# A minibinder on the helices and loops of a PRD domain

The binder covered a mixed surface on its target, a PRD domain-containing protein from Erysipelotrichales. Aromatic and aliphatic side chains from the target's helices and loops lay beside basic ones, offering both nonpolar packing and charge pairing. Every structure and outcome described here came from a model's prediction of the complex, and none from an experiment.

Target sequence: FITLHIHSAISVNKVGQSMEVMRVIREFFKKLQADLNIRIDANSLSYIRLMNHIKFLLLRLNNNEELQMDITEFTKEKFPFAYEQARVLCEQLSHVLRKDLPDSELGYLALHMERILSSTSIS

Starting sequence of the 87-residue minibinder: QKKLSKAQLEALMSAAWMLEQEGIDSDEEIEKAFQELVKEIGADKKLVKQLKKIVKLIKKIKKGKNKKKYNKQILEVMKEIADDEEQ

Co-folded model of the target and the binder:
């Protein structure tokens, strides 16, 4: 019973954290676009799917749940650049959330990063 | 710098997604999602076969079978998909 009320207060805090997370992600991609001289369309399906994945990542963190499969070493080996960008994003997210992200989250973010980078046009 | 085809990358993304998605749990729901995926990405015969292997493993995991063993096998198929020639 008290646990339900605590979860409601946490839900209000999750709204504030979600806004900070969105700011971090926007700034991350703004810098990435500038560094690589590329355009990443925030209205693209790949970007929207990343944002939806981040939503469920936040839910997993709040519930102390982890992804079933850890693909992180696979993505590090196969997509080293996307992996490194995902690693940087994970560090920035950890800072804002004041929580360590399980290693398994890095692998899935690296897949999303590769999808976004593969769909961009180089100007 | 080596790039996967769009179909290979979407297959990897979808395999990971189907495993984690709670609204896709019954064999029928998993099979429907698989058929929609195959049509959407235009998978060739080899990729369809690889995805069928992953779908069978996902069904076992969703039934509560040896999750650790089958996750490892899914990852092995994902590595095969990532190492194949482009379509």
């Amino acid at each position: 019973f008290i646990t339900l009320h605590i979860h409601s207060a946490i839900s209000v805090n999750k709204v504030g954290q979600s806004m900070e997370v969105m700011r971090v992600i926007r700034e991350f991609f703004k810098k990435l676009q500038a560094d690589l001289n590329i355009r990443i369309d925030a209205n693209s399906l790949s970007y929207i799917r990343l944002m939806n994945h981040i939503k469920f990542l936040l839910l997993r963190l709040n519930n102390n749940e982890e992804l079933q499969m850890d693909i992180t070493e696979f993505t590090k080996e196969k997509f080293p650049f996307a992996y490194e960008q995902a690693r940087v994003l994970c560090e920035q997210l950890s800072h804002v959330l004041r929580k360590d992200l399980p290693d398994s989250e890095l692998g899935y973010l690296a897949l999303h990063m590769e999808r976004i980078l593969s769909s961009t046009s180089i100007s | 710098q080596k790039k996967l085809s769009k179909a290979q990358l979407e297959a990897l993304m979808s395999a990971a997604w189907m495993l984690e998605q709670e609204g896709i749990d019954s064999d029928e729901e998993i099979e429907k999602a698989f058929q929609e995926l195959v049509k959407e990405i235009g998978a060739d015969k080899k990729l369809v076969k690889q995805l069928k292997k992953i779908v069978k493993l996902i069904k076992k995991i969703k039934k509560g079978k040896n999750k650790k063993k089958y996750n490892k096998q899914i990852l092995e198929v994902m590595k095969e998909i990532a190492d194949d020639e482009e379509q």

At the start, the binder's first helix ran past the target's Arg49, Tyr108, Leu111, His112, Glu114 and Arg115 and reached the loop bearing Leu67, Gln68 and Met69. Its fourth helix met that same loop and the target's Phe74 and Lys78. A script chose the swaps, all in the binder, and each design was built on and compared with the best design so far.

## 1. Design p.Ile24Lys

With p.Ile24Lys, in the first helix, predicted affinity was essentially unchanged, and the starting sequence remained the best design so far. Neither isoleucine nor lysine made a lasting contact with the target, which probably explains why charge could replace a nonpolar group here. Nearby, the binder's Glu20 turned from the target's Gln68 and Tyr108 toward His53 and Arg60, with no net benefit.

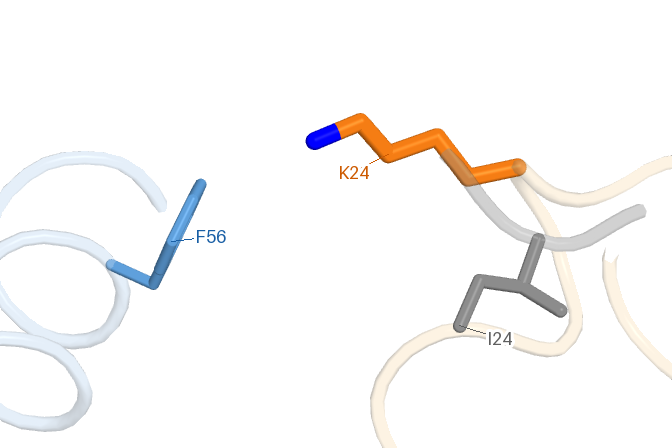
The p.Ile24Lys swap near target Phe56, with the old binder laid onto the new pose, the old side chain in gray, the new one in orange and the target's residues in blue. Throughout, dashed lines are the polar contacts of just the one model drawn; some don't hold up in repeat predictions, and the text doesn't count them.

## 2. Design p.Leu9Gln and p.Ala82Asp

The pair p.Leu9Gln and p.Ala82Asp made the binder far less likely to bind, by the model, and was discarded. Leu9, in the first helix, had rested against the target's Glu114 and Arg115, while Ala82, in the fourth, had lain against Phe74 and Lys78. The model could not place the new binder reliably, so no new contacts could be read. Both swaps put polar groups where nonpolar ones had packed, a plausible cost that could not be assigned to either alone.

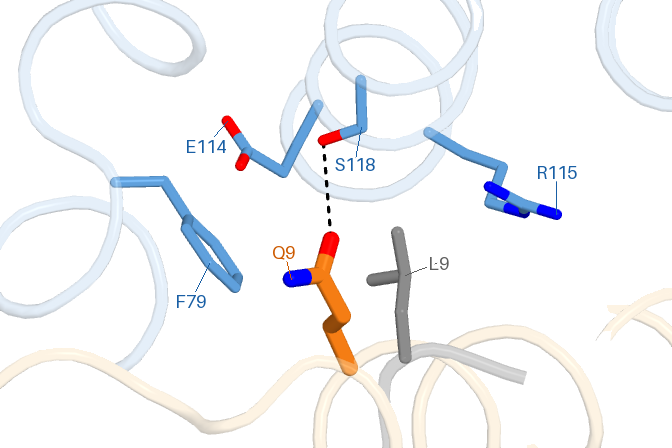
The p.Leu9Gln swap with target Phe79, Glu114, Arg115 and Ser118.

## 3. Design p.Trp17Asp and p.Met78Phe

Combining p.Trp17Asp with p.Met78Phe increased predicted affinity, and both swaps were carried forward. In the fourth helix, Met78 had touched the target's Met69, whereas Phe78 settled against Ile71 and Phe74, a nonpolar patch well suited to an aromatic ring. In the first helix, Trp17 had had no regular partner, and Asp17 only grazed the target's His112 and Arg115, though it brought negative charge to a basic region.

The binder's Glu20 again moved from target Gln68 and Tyr108 to a hydrogen bond with His53 and a salt bridge with Arg60, and the binder's Gln21 met target Phe56. Either swap, or both, could have supplied the gain.

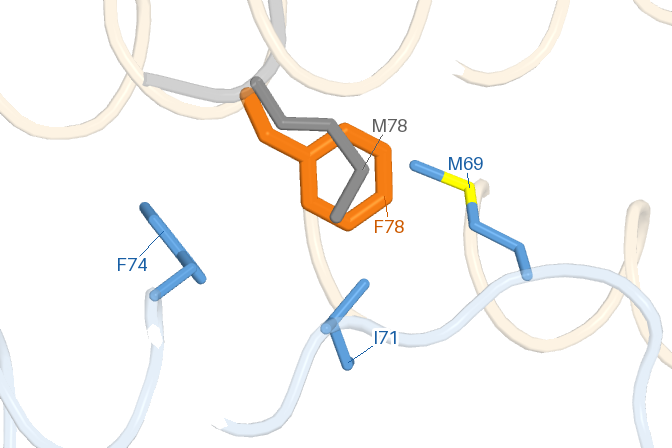
The p.Met78Phe swap with target Met69, Ile71 and Phe74.

## 4. Design p.Leu9Met

The single swap p.Leu9Met was superior by the score and gave the new best design so far. Leucine had contacted the target's Glu114 and Arg115; methionine kept Arg115 and reached Leu111. Its longer, unbranched side chain probably found nonpolar surface that leucine could not. Elsewhere, the binder's Glu20 regained target Tyr108 and its Leu75 met Ile71, while its Gln21 slipped off Phe56.

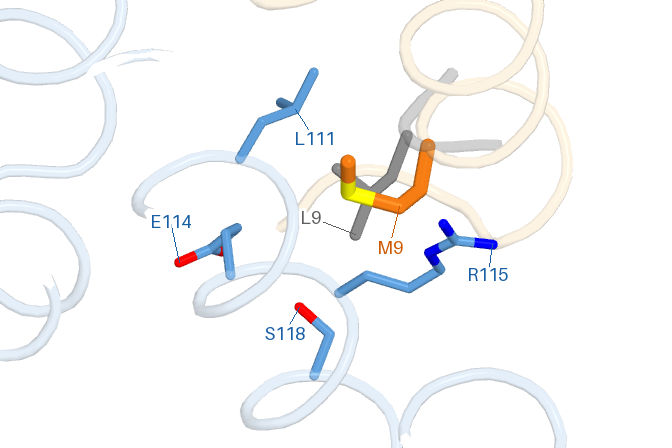
The p.Leu9Met swap with target Leu111, Glu114, Arg115 and Ser118.

## 5. Design p.Met13Leu

Predicted affinity decreased with p.Met13Leu, one helical turn farther along, so Met13 stayed. Both side chains lay against the target's Leu111, His112 and Arg115, and the partners alone therefore did not explain the loss. Branched leucine may have fitted among them less closely than flexible methionine. The binder's Glu20 lost target Tyr108, and a new salt bridge from its Asp17 to target Arg49 was not enough to rescue the design.

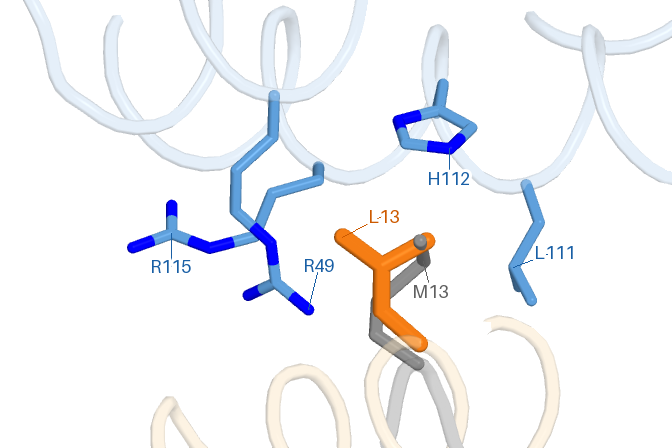
The p.Met13Leu swap with target Arg49, Leu111, His112 and Arg115.

## 6. Design p.Glu36Asp

Shortening an acid in the second helix, p.Glu36Asp, left the binder about as likely to bind, by the model, and was not kept. Neither residue engaged the target, and the charge was preserved. Some packing shifted elsewhere, including the binder's Leu75 moving from target Ile71 to Phe74, which suggested that such small rearrangements need not matter.

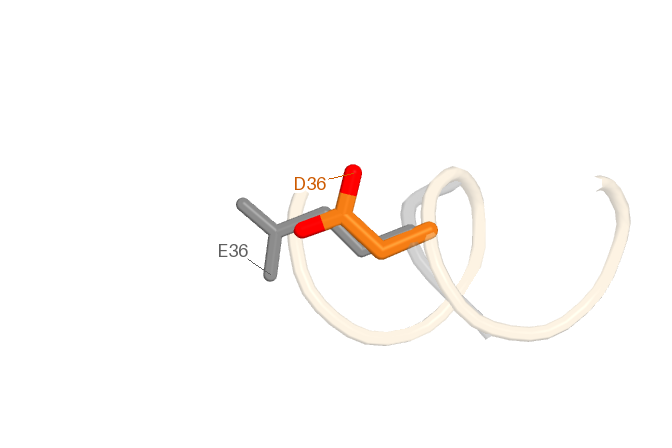
The p.Glu36Asp swap, with no target residue close enough to be drawn.

## 7. Design p.Gln21Leu

The design carrying p.Gln21Leu, in the first helix, was markedly inferior by the score and was set aside. Neither Gln21 in the best design so far nor the new leucine held a consistent contact, yet the whole binder shifted on the target. Its Glu20 lost packing against the target's Arg60, Leu67 and Tyr108, while its Leu12 found Phe79 and its Leu19 found Tyr108. A nonpolar residue here may have encouraged a poorer placement, although the contacts did not show how.

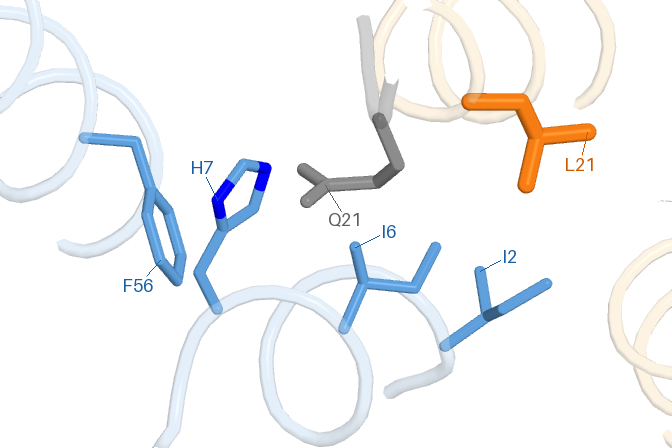
The p.Gln21Leu swap with target Ile2, Ile6, His7 and Phe56.

## 8. Design p.Glu10Gly and p.Leu75Phe

Together, p.Glu10Gly and p.Leu75Phe sharply decreased predicted affinity, and neither was retained. Glu10, in the first helix, had formed salt bridges with the target's Arg49 and Arg115; glycine offered them nothing and also tends to destabilize helices. In the fourth helix, Leu75 had packed against target Met69 and Ile71, whereas Phe75 lay by Glu73 and Phe74. Lost charge pairing was a likely contributor, but the displaced packing could also have mattered.

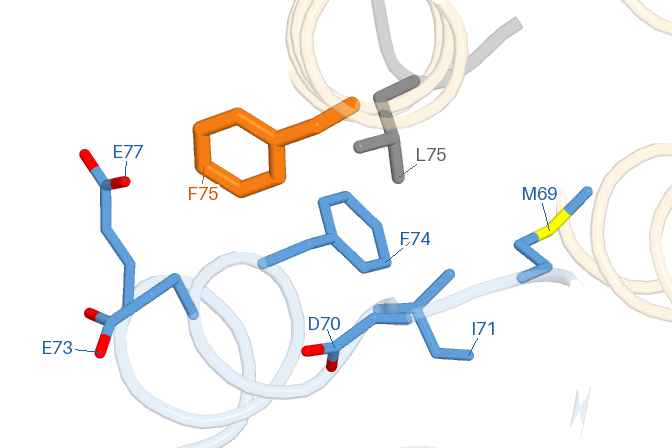
The p.Leu75Phe swap with target Met69, Ile71, Glu73, Phe74 and their neighbors.

## 9. Design p.Ala82Ile

By the model, p.Ala82Ile left the binder much less likely to bind, and alanine was kept. Isoleucine retained the target's Phe74 and Lys78 and added Phe79. At the other side of the interface, however, the backbone hydrogen bond between the binder's Ala16 and target Tyr108 disappeared, as did Glu20's packing against target Arg60. The larger side chain may have wedged the partners apart where alanine allowed a close approach.

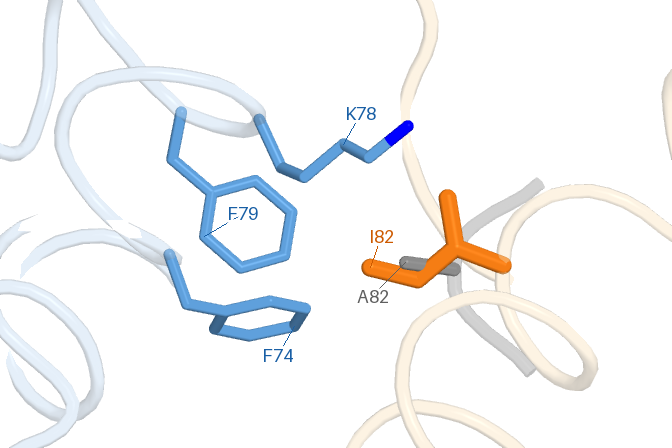
The p.Ala82Ile swap with target Phe74, Lys78 and Phe79.

## 10. Design p.Glu10Gln and p.Glu40Trp

A large fall in predicted affinity followed p.Glu10Gln with p.Glu40Trp, and the pair was dropped. Gln10 still hydrogen-bonded to the target's Arg49 and Arg115 but, being neutral, could not form salt bridges. Position 40, in the second helix, had no stable contact as either glutamate or tryptophan. The missing charge at position 10 was the more direct explanation, though an indirect effect of the tryptophan could not be excluded.

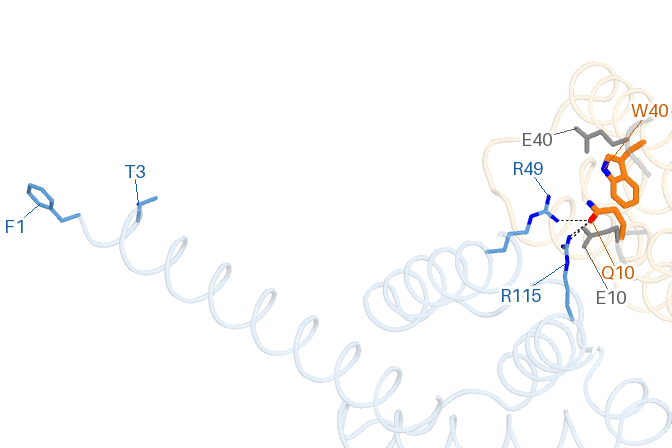
The p.Glu10Gln and p.Glu40Trp swaps with target Phe1, Thr3, Arg49 and Arg115.

## 11. Design p.Glu20Lys and p.Ala82Ile

Pairing p.Glu20Lys with p.Ala82Ile proved far inferior by the score, so the best design so far stood. Lys20 kept a hydrogen bond to the target's His53 and packing against Leu67 and Tyr108, but lost Arg60, as expected when an acid becomes a base. Ile82 again reached target Phe79. Because p.Ala82Ile had caused a large loss by itself, the cost of the charge reversal remained uncertain.

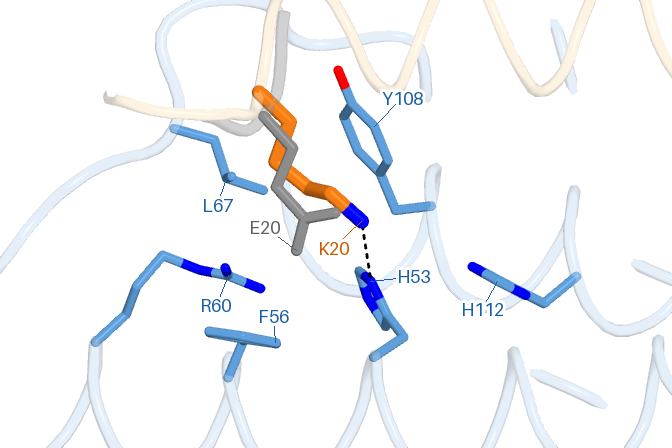
The p.Glu20Lys swap with target His53, Phe56, Arg60, Leu67, Tyr108 and His112.

## 12. Design p.Ala82Leu

With p.Ala82Leu, predicted affinity decreased steeply, and the swap was rejected. Like isoleucine, leucine added the target's Phe79 to alanine's partners, Phe74 and Lys78. The binder's Ala16 again lost its backbone hydrogen bond to target Tyr108, and its Glu20 left that ring too. Since differently branched side chains fared alike, size rather than branching seemed to be the problem.

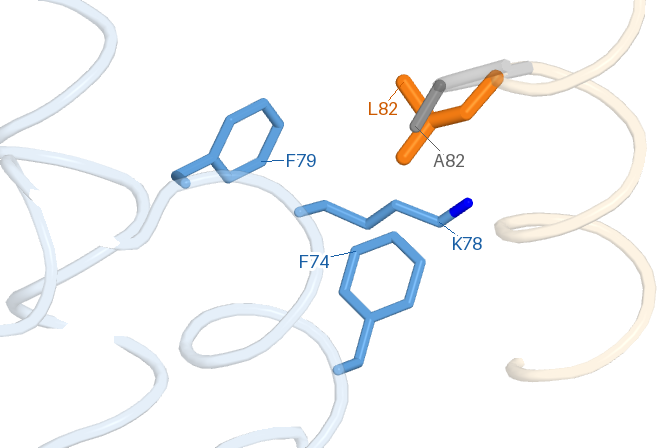
The p.Ala82Leu swap with target Phe74, Lys78 and Phe79.

## 13. Design p.Leu4Pro

Changing the loop before the first helix with p.Leu4Pro made the binder less likely to bind, by the model, and Leu4 remained. Leucine had rested on the target's Phe79, while proline touched both Phe79 and Lys78. The contacts gave no clear reason for the decline. Proline may have constrained the loop or covered the aromatic ring less well.

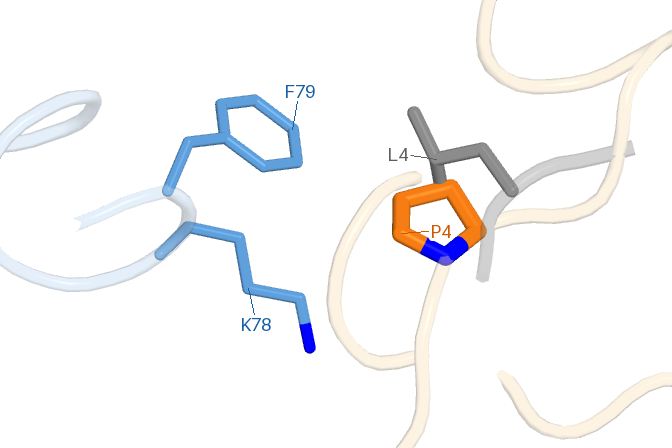
The p.Leu4Pro swap with target Lys78 and Phe79.

## 14. Design p.Glu10Lys and p.Ala16Gln

Two swaps in the first helix, p.Glu10Lys and p.Ala16Gln, gave a design much inferior by the score, and it went no further. Lys10 lost the salt bridges to the target's Arg49 and Arg115 and only brushed the latter, consistent with repulsion between like charges. Gln16 packed against target Met69 and Tyr108 but lacked Ala16's backbone hydrogen bond to Tyr108. The binder's Met13 also lost target Arg115, though its Asp17 paired with Arg49. Charge reversal and crowding were both plausible causes.

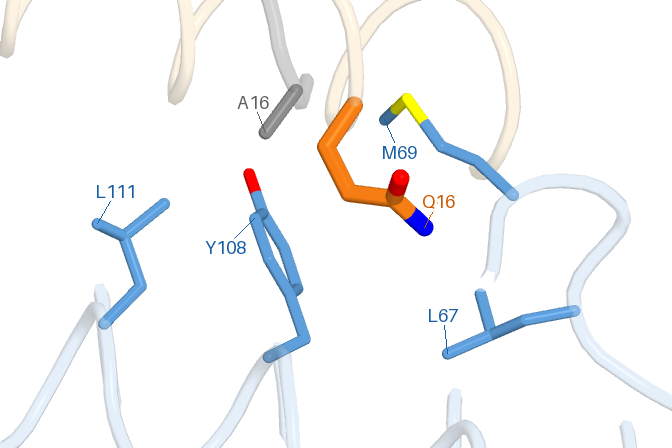
The p.Ala16Gln swap with target Leu67, Met69, Tyr108 and Leu111.

## 15. Design p.Glu22Ile

Predicted affinity increased with p.Glu22Ile, in the first helix, and this became the best design so far. Glutamate had made no persistent contact, whereas isoleucine packed against Gln68 in the target's loop. The binder's Asn71, which had bonded to that residue's backbone from the start, gained a further hydrogen bond to it. Isoleucine may have steadied the glutamine by supporting the nonpolar part of its side chain.

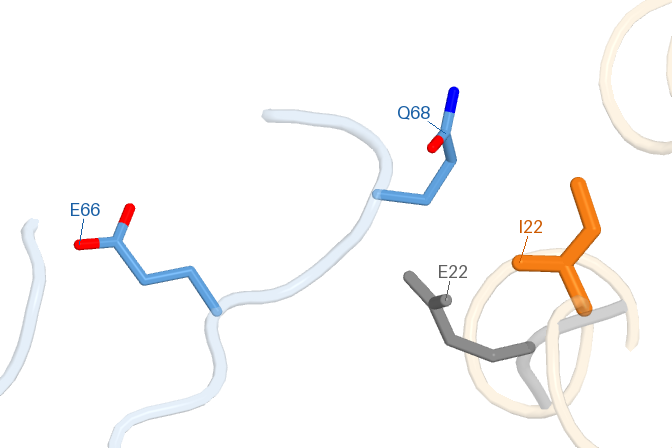
The p.Glu22Ile swap with target Glu66 and Gln68.

## 16. Design p.Glu20Ala and p.Gln21Leu

The adjacent swaps p.Glu20Ala and p.Gln21Leu left the binder considerably less likely to bind, by the model, and were not adopted. Ala20 kept only the target's Tyr108, giving up the hydrogen bond to His53, the salt bridge to Arg60 and packing against Leu67. Gln21 had by now returned to target Phe56, but Leu21 touched His5 instead. The binder's Asn71 also lost its added bond to target Gln68. Since p.Gln21Leu had already been costly alone, the role of the missing acid could not be separated.

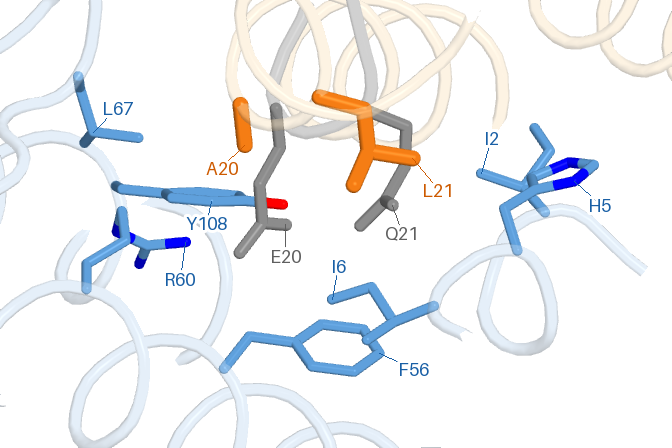
The p.Glu20Ala and p.Gln21Leu swaps with target His5, Phe56, Arg60, Leu67, Tyr108 and nearby residues.

## The resulting binder

Design 15 was the best overall, carrying p.Leu9Met, p.Trp17Asp, p.Glu22Ile and p.Met78Phe. Its predicted affinity was far greater than that of the starting binder, and the model was confident of its interface.

Final sequence: QKKLSKAQMEALMSAADMLEQIGIDSDEEIEKAFQELVKEIGADKKLVKQLKKIVKLIKKIKKGKNKKKYNKQILEVFKEIADDEEQ

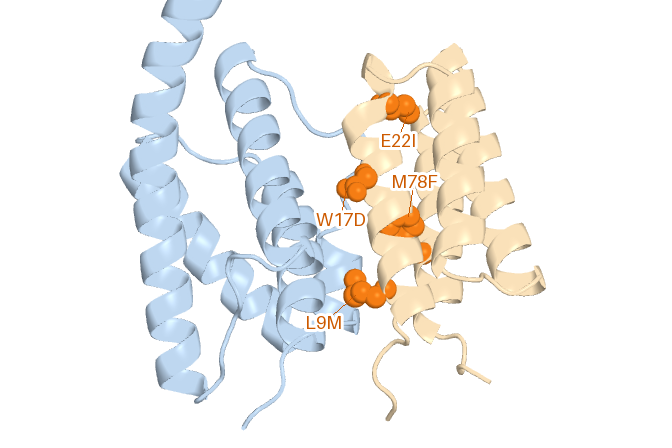
The whole final complex, with the target in pale blue, the binder in pale orange and the side chains that differ from the start as orange spheres.

## What the target asked of a binder

The predictions favored flexible nonpolar side chains against the target's Leu111 and Arg115, with methionine preferred to leucine at binder positions 9 and 13. Isoleucine at 22 suited target Gln68, alongside the binder's Asn71, and leucine at 4 suited Phe79. The target's Met69, Ile71 and Phe74 were covered by nonpolar residues including the binder's Leu75 and Phe78, although Phe78 was only tested together with Asp17.

The favored design also set acids opposite the target's basic residues: Glu10 against Arg49 and Arg115, Asp17 against Arg49, Glu20 against Arg60 and His53, and the untested Asp83 against Lys78. Every design that replaced Glu10 or Glu20 fared much worse, though always with a second swap present.

The predictions argued for keeping alanine at binder position 82 and, less certainly, at 16. They argued against bulk at 82, leucine in place of Gln21 and proline at 4, and showed that touching more target residues did not by itself make a better design.